# Fitting a minibinder to a bacterial putative monooxygenase

The surface this binder covers is a helical stretch of a bacterial putative monooxygenase, together with a neighboring loop and strand. It mixes hydrophobic side chains with charged and polar ones.

Target sequence: MADKKVTVLARFKAKEGMEEKAKQAILDCIAPTRAEAACINYDLHQSKDDKRLFMLYENWQSKELLDQHLATPHLKGLVARADELFSEPIDIALWEMISEPAK

Starting minibinder, 89 residues: SSYRRFFERRGYDAEEIERYFREGLERFARRHGLDEEVEEELFRRFLEDAPVFYLYYNQAFKDPKDGERFLEEQESYLEFQAERILARR

The predicted pose of the binder on its target:
């Protein structure tokens, strides 16, 4: 009950001409995020059909520990640049894994 | 400041939303017996973090009055930050 894992799907759409800057800004969050003890995985994806579209697939040990991630300098740094880099609001969806994880 | 611009671009009155954030934080500080110095530092930290928390948890945040409840829903974050502030004294 108390320590349910949390899955996050975060989706980003770069402004025209900002694809590389947006990609790099998100990439800069990967190493420090993966170093957080609560981070199970933090995997960046780019759409094969539209190079402006990016998606982070994340799993976290608990909501309480995800909240600590939300206060990190690296995530705040990315969000502070959102209006510069992205043409749409960052789309954050929280999910609960209801199957067993892969072996 | 950057949090004011963030919320204004999303249709909020930044001063009004700040007031509701402060009201929620004042109740948190009273519940936890925190002095004014800790309360002010918590408020400053929360304002810097609030845009990120909004992105993750905004589905219940329809108007400035929700700001008070929104902050109340961040109890574990506030407890974590209060502990860190007190540890540095």
């Amino acid at each position: 009950m108390a320590d349910k894992k949390v899955t996050v799907l975060a989706r980003f759409k770069a402004k025209e001409g900002m694809e590389e800057k947006a990609k790099q800004a998100i990439l800069d969050c990967i190493a420090p995020t993966r170093a957080e003890a609560a981070c199970i995985n933090y995997d960046l994806h780019q759409s094969k059909d539209d190079k402006r579209l990016f998606m982070l697939y994340e799993n976290w040990q608990s909501k309480e520990l995800l909240d600590q991630h939300l206060a990190t300098p690296h995530l705040k740094g990315l969000v502070a640049r959102a209006d510069e880099l992205f043409s749409e609001p960052i789309d954050i969806a929280l999910w609960e894994m209801i199957s067993e994880p892969a072996k | 400041s950057s949090y004011r611009r963030f919320f204004e671009r999303r249709g909020y009155d930044a001063e009004e939303i700040e007031r509701y954030f402060r009201e929620g934080l004042e109740r948190f500080a009273r519940r936890h017996g925190l002095d004014e110095e800790v309360e002010e530092e918590l408020f400053r930290r929360f304002l810097e973090d609030a845009p990120v928390f909004y992105l993750y948890y905004n589905q219940a945040f329809k108007d400035p009055k929700d700001g008070e409840r929104f902050l109340e829903e961040q109890e574990s974050y506030l407890e974590f930050q209060a502990e860190r502030i007190l540890a540095r004294r």

All structures and binding effects here are computed, and none is measured. Each mutant is made from, and compared with, the working design, meaning the best one so far. Residues belong to the binder unless marked as the target's.

## Helix 3 and its surroundings

Q: Asp49 forms a salt bridge with target Lys76 and rests against target Ala71, while Glu73 in helix 5 grazes target Lys63. What do p.Asp49Tyr and p.Glu73Tyr do together?

A: The pair is predicted to be very harmful and is dropped. The binder can no longer be placed reliably on the target. Losing the salt bridge may contribute, but the two mutations cannot be separated.

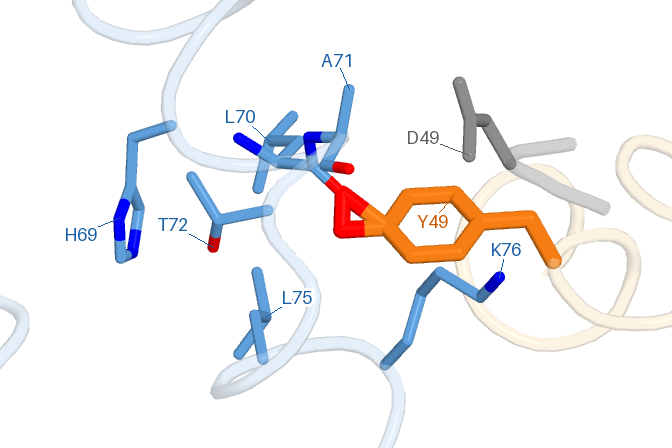
The p.Asp49Tyr site near target Ala71 and Lys76, with the old side chain gray, the new one orange and target residues blue. Throughout, dashed lines are the polar contacts of just the one model drawn; some don't hold up in repeat predictions, and the text doesn't count them.

Q: Phe53 lies against target Asp67 and Leu70, and Asn58 in helix 4 has no lasting contact. What happens with p.Phe53Leu and p.Asn58Lys?

A: The modelled interaction gets stronger, and both enter the working design. Leu53 keeps target Leu70, and Lys58 brushes target Ile90 and Ile92. Tyr77 gains target Asp67, while Asp49 leaves target Ala71. A smaller residue at 53 may let its neighbors settle, though either mutation could be responsible.

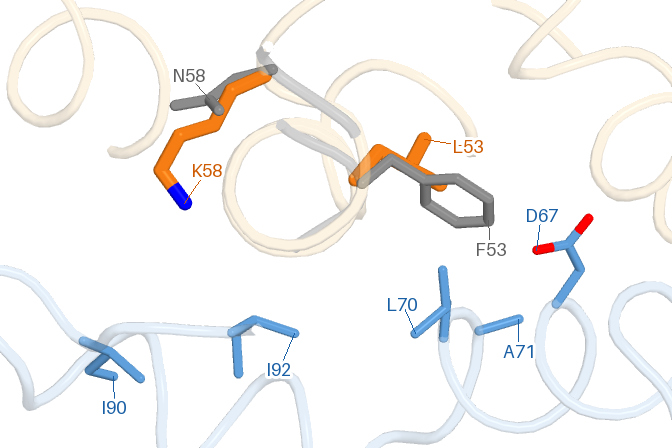
Mutations p.Phe53Leu and p.Asn58Lys with target Asp67, Leu70, Ile90 and Ile92.

Q: Val52 nestles among target Leu70, Leu75, Lys76 and Val79. How does p.Val52Met fare?

A: It is predicted to diminish binding, so valine stays. Methionine reaches the same residues, but Leu53 loses target Leu70 and Leu55 loses target Val79. The longer side chain probably props the helix away from the surface.

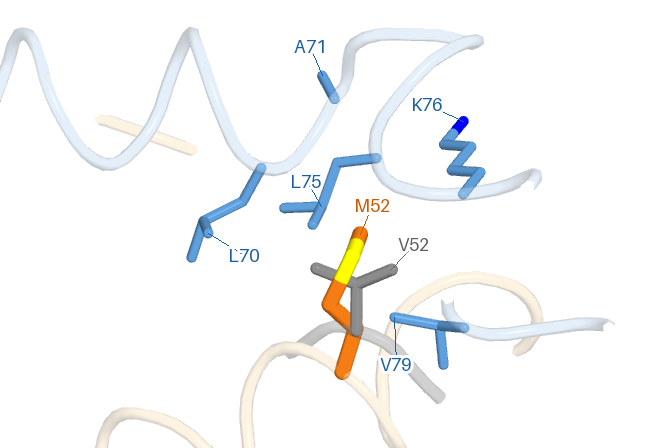
Mutation p.Val52Met among target Leu70, Leu75, Lys76 and Val79.

Q: Phe46, earlier in helix 3, makes no consistent contact with the target. What comes of p.Phe46Ala?

A: It is predicted to be helpful and is carried forward. Alanine makes no consistent contact either, so the contacts do not explain the gain.

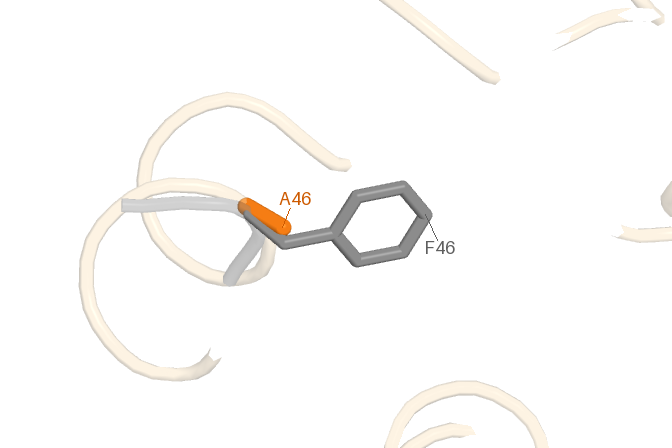
The p.Phe46Ala site, with no target residue near enough to draw.

## The margins of the interface

Q: In the working design, the backbone of Glu73 hydrogen bonds to target Lys63. What does the charge reversal p.Glu73Lys do?

A: It is predicted to be harmless, with no clear gain, and Glu73 remains. The hydrogen bond persists, presumably because a backbone interaction depends little on the side chain.

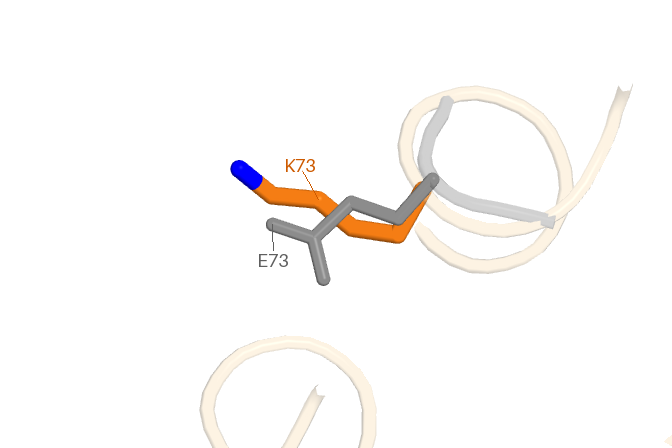
The p.Glu73Lys site, with no target residue within drawing range.

Q: Neither Pro64, in a loop, nor Gln74, in helix 5, holds a contact with the target. What about p.Pro64Leu with p.Gln74Ala?

A: Together they are predicted to boost binding, and both are kept. Neither new residue engages the target. Tyr56 even loses target Leu66, and Tyr57 loses target Lys63, so the contacts leave this improvement unexplained.

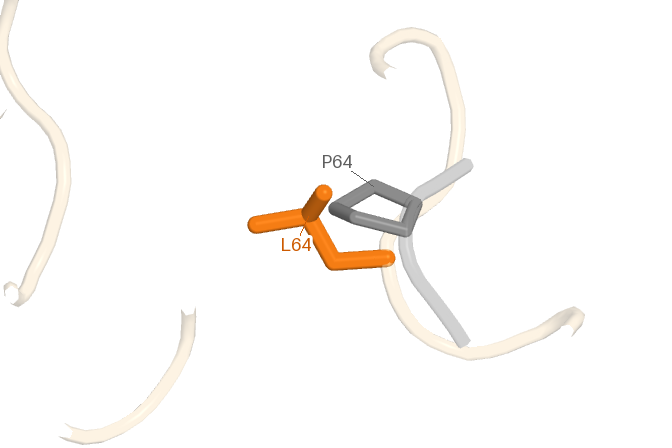
The p.Pro64Leu site, with no target residue close enough to show.

## Where helices 3 and 5 meet the target

Q: Val52 still sits among target Leu70, Leu75, Lys76 and Val79. What is the effect of an aromatic ring, p.Val52Phe?

A: The modelled interaction gets much weaker, and the mutant is discarded. Phe52, Leu53 and Tyr77 all lose target Leu70, although Leu55, Tyr56 and Tyr57 pick up other contacts. As with methionine, the extra bulk seems to shift how the binder sits.

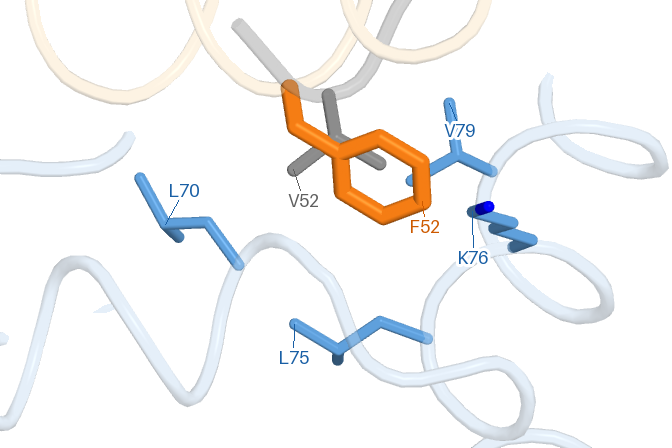
Mutation p.Val52Phe beside target Leu70, Leu75, Lys76 and Val79.

Q: Lys58 now forms a salt bridge with target Asp91 and a hydrogen bond to the backbone of target Ile92. Phe80 covers target Gln68 and Ala71. How do p.Lys58Met and p.Phe80Val fare?

A: They are predicted to diminish binding sharply, and neither is kept. Met58 lets go of the strand, and Val80 retains only target Gln68. Glu48 loses its salt bridge to target Lys76, while Leu53 and Tyr77 leave target Leu70. The missing charge, the missing ring or both may be the cause.

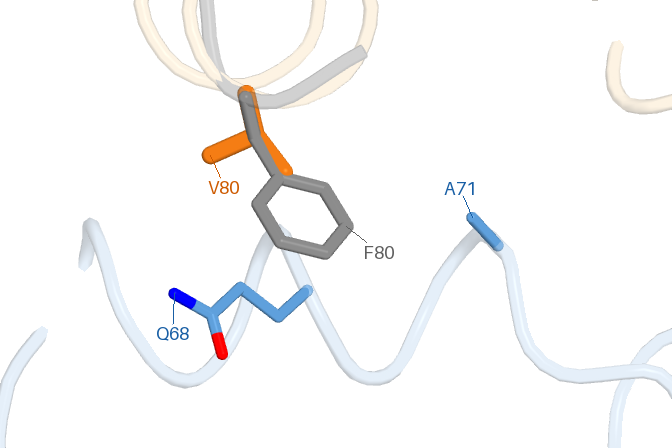
Mutation p.Phe80Val facing target Gln68 and Ala71.

Q: Leu53 touches target Leu70, and Tyr56 meets target Leu70, Leu75 and Ile92. What follows from p.Leu53Trp and p.Tyr56Leu?

A: This mutant is predicted to be very harmful and is set aside. Trp53 keeps target Leu70, while Leu56 trades target Leu75 for target Leu66. Tyr77 loses target Leu70 and Ala71, and Phe80 also loses the latter. Redistributing bulk along helix 3 may dislodge helix 5.

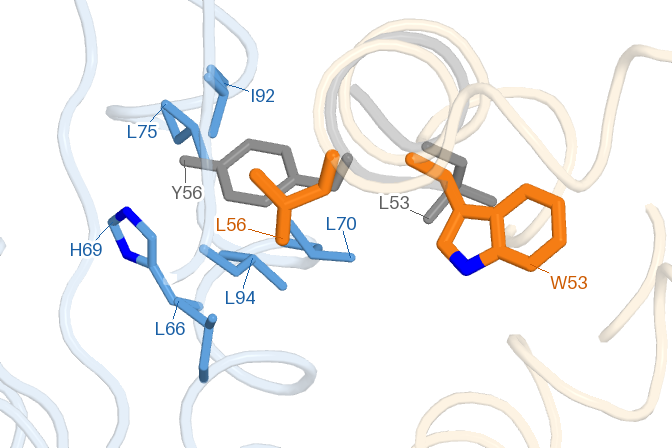
Mutations p.Leu53Trp and p.Tyr56Leu with target Leu66, Leu70, Leu75 and Ile92.

Q: Arg10 in helix 1 forms a salt bridge with target Asp83, as Asp49 does with target Lys76. What do p.Arg10Leu and p.Asp49Pro do?

A: The modelled interaction gets far weaker, so both are dropped. No dependable binding arrangement emerges. Neither new residue can form a salt bridge, and proline may also distort helix 3.

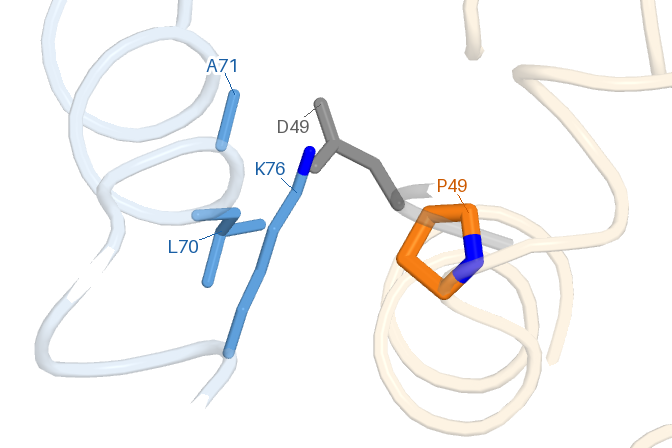
Mutation p.Asp49Pro near target Leu70, Ala71 and Lys76.

Q: Val52 contacts target Leu70, Leu75, Lys76 and Val79, and Phe80 contacts target Gln68 and Ala71. What if p.Val52Phe is combined with p.Phe80Tyr?

A: The combination is predicted to diminish binding greatly and is rejected. Tyr80 keeps the old ring's partners, but Phe52, Leu53 and Tyr77 lose target Leu70, and Tyr56 loses target Leu75. Phe52 alone already brings a large predicted loss, so this says little about tyrosine except that it offers no rescue.

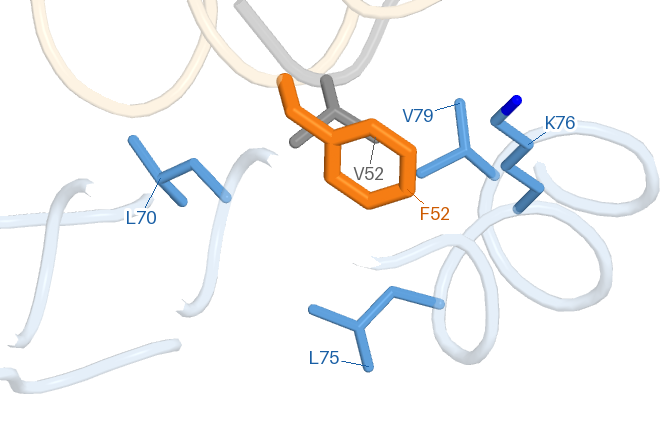
The p.Val52Phe site in this double mutant, with target Leu70, Leu75, Lys76 and Val79.

Q: Leu25 in helix 2 has no regular target partner, while Phe80 lies over target Gln68 and Ala71. How about p.Leu25Val with p.Phe80Trp?

A: The pair is predicted to be harmful, and the working design stands. Trp80 holds the same partners and some contacts appear elsewhere, but Leu53 and Tyr77 lose target Leu70, and Tyr77 also loses target Ala71. The larger ring may tilt the binder, or Val25 may alter its internal packing.

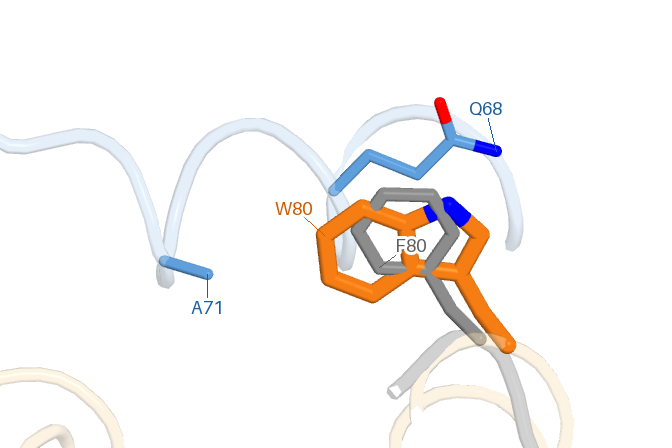
Mutation p.Phe80Trp next to target Gln68 and Ala71.

## Around the hydrophobic patch

Q: Asp49 pairs with target Lys76. What does p.Asp49Trp do on its own?

A: The modelled interaction gets much weaker, and aspartate is retained. Trp49 lies against target Ala71, Thr72 and Lys76 and hydrogen bonds to the backbone of target Leu70 and Thr72. However, the salt bridge is gone and Leu53 loses target Leu70. Added contact apparently cannot replace the charge pair, a reading that also fits the tyrosine and proline mutants.

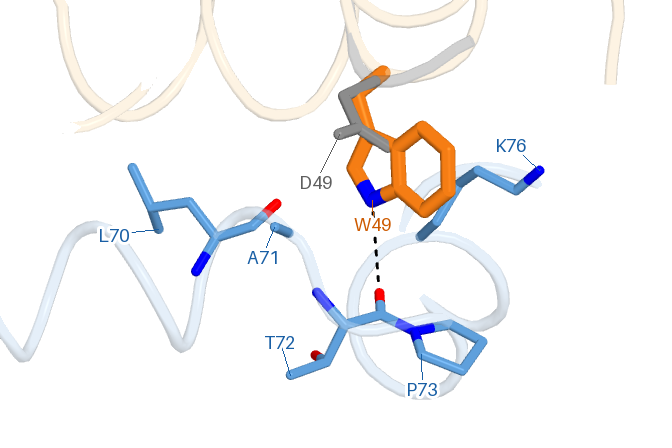
Mutation p.Asp49Trp with target Leu70, Ala71, Thr72 and Lys76.

Q: Arg84 in helix 5 just reaches target Ala71. What is the result of p.Arg84Glu?

A: The modelled interaction is about unchanged, so Arg84 stays. Glu84 has no persistent contact, suggesting that charge here matters little to the interface.

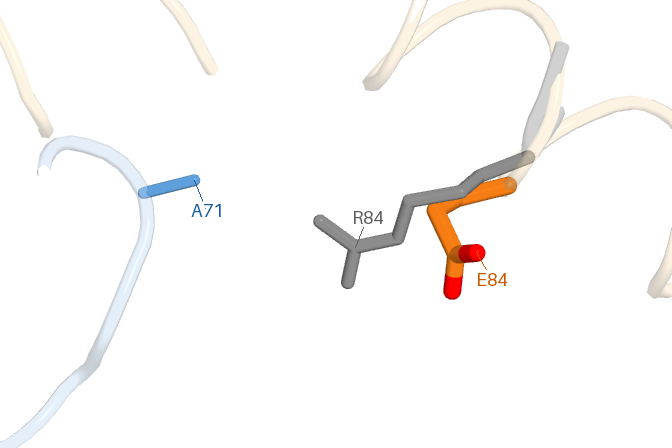
Mutation p.Arg84Glu near target Ala71.

Q: Ala46 has no stable contact. Tyr57, in the loop after helix 3, hydrogen bonds to target Asp67 and leans on target Leu70. What happens with p.Ala46Phe and p.Tyr57Arg?

A: They are predicted to be very harmful, and neither is adopted. Arg57 forms a salt bridge with target Asp67 but sits close to the like charge of target Lys63 and gives up target Leu70. Tyr77 shifts from target Leu70 and Ala71 to target Asp67. Repulsion and lost packing are plausible causes, but this mutant also undoes the earlier gain at position 46.

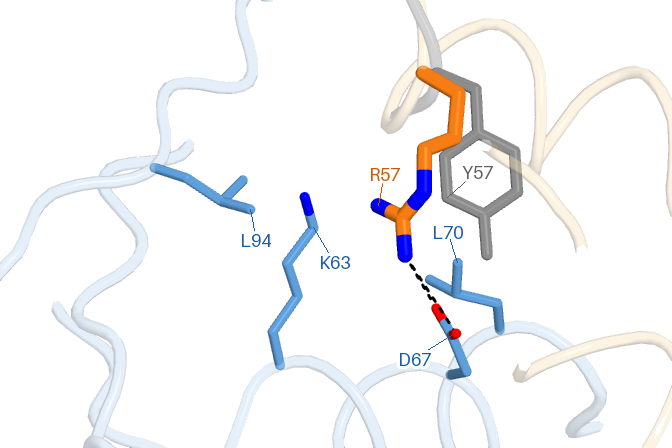
Mutation p.Tyr57Arg with target Lys63, Asp67 and Leu70.

Q: Leu55 in helix 3 rests against target Val79 and Ile90. How does p.Leu55Asn fare?

A: It is predicted to diminish binding, so leucine remains. Asn55 only skims target Val79, Ile90 and Ile92. A polar amide is probably a poor match for these hydrophobic side chains.

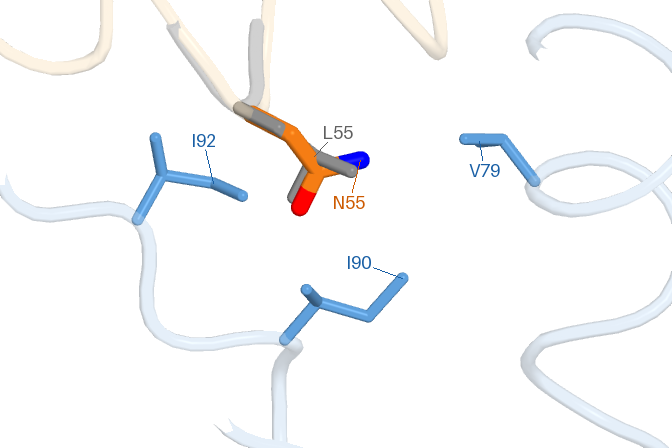
Mutation p.Leu55Asn beside target Val79, Ile90 and Ile92.

## The whole interface

The best design carries p.Phe46Ala, p.Phe53Leu, p.Asn58Lys, p.Pro64Leu and p.Gln74Ala. Its modelled interaction is far stronger than the starting design's, and its interface is predicted with confidence.

Final sequence: SSYRRFFERRGYDAEEIERYFREGLERFARRHGLDEEVEEELFRRALEDAPVLYLYYKQAFKDLKDGERFLEEAESYLEFQAERILARR

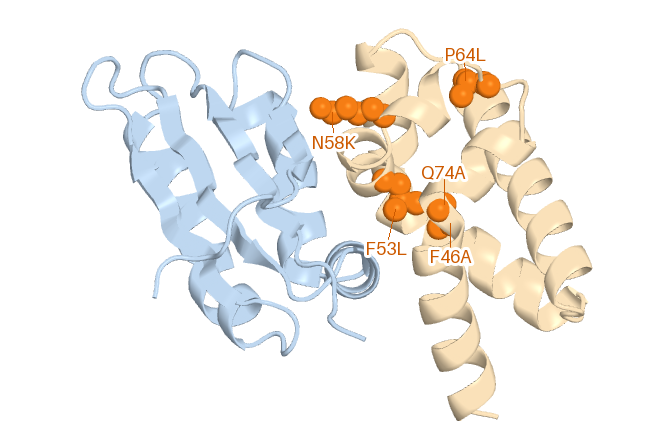
The final complex, with the target pale blue, the binder pale orange and side chains that differ from the start as orange spheres.

The predictions favor a close hydrophobic fit over target Leu70, Leu75, Val79, Ile90 and Ile92. Compact Val52 and nonpolar Leu55 have the clearest support, with Leu53, Tyr56, Tyr57 and Tyr77 completing the patch and Phe80 covering target Gln68 and Ala71. Lost contact with target Leu70 recurs in many of the poorer mutants.

Around that center, they favor complementary charges: Glu48 and Asp49 for target Lys76, Lys58 for target Asp91, and Arg9 and Arg10 for target Asp83. Of these, only Asp49 is tested alone.

The predictions argue against extra bulk at 52, a polar residue at 55 and removing the acid at 49. Less certainly, because those mutations come in pairs, they also disfavor replacing the rings at 56, 57 and 80. Away from the contact surface, they prefer alanine to phenylalanine at 46.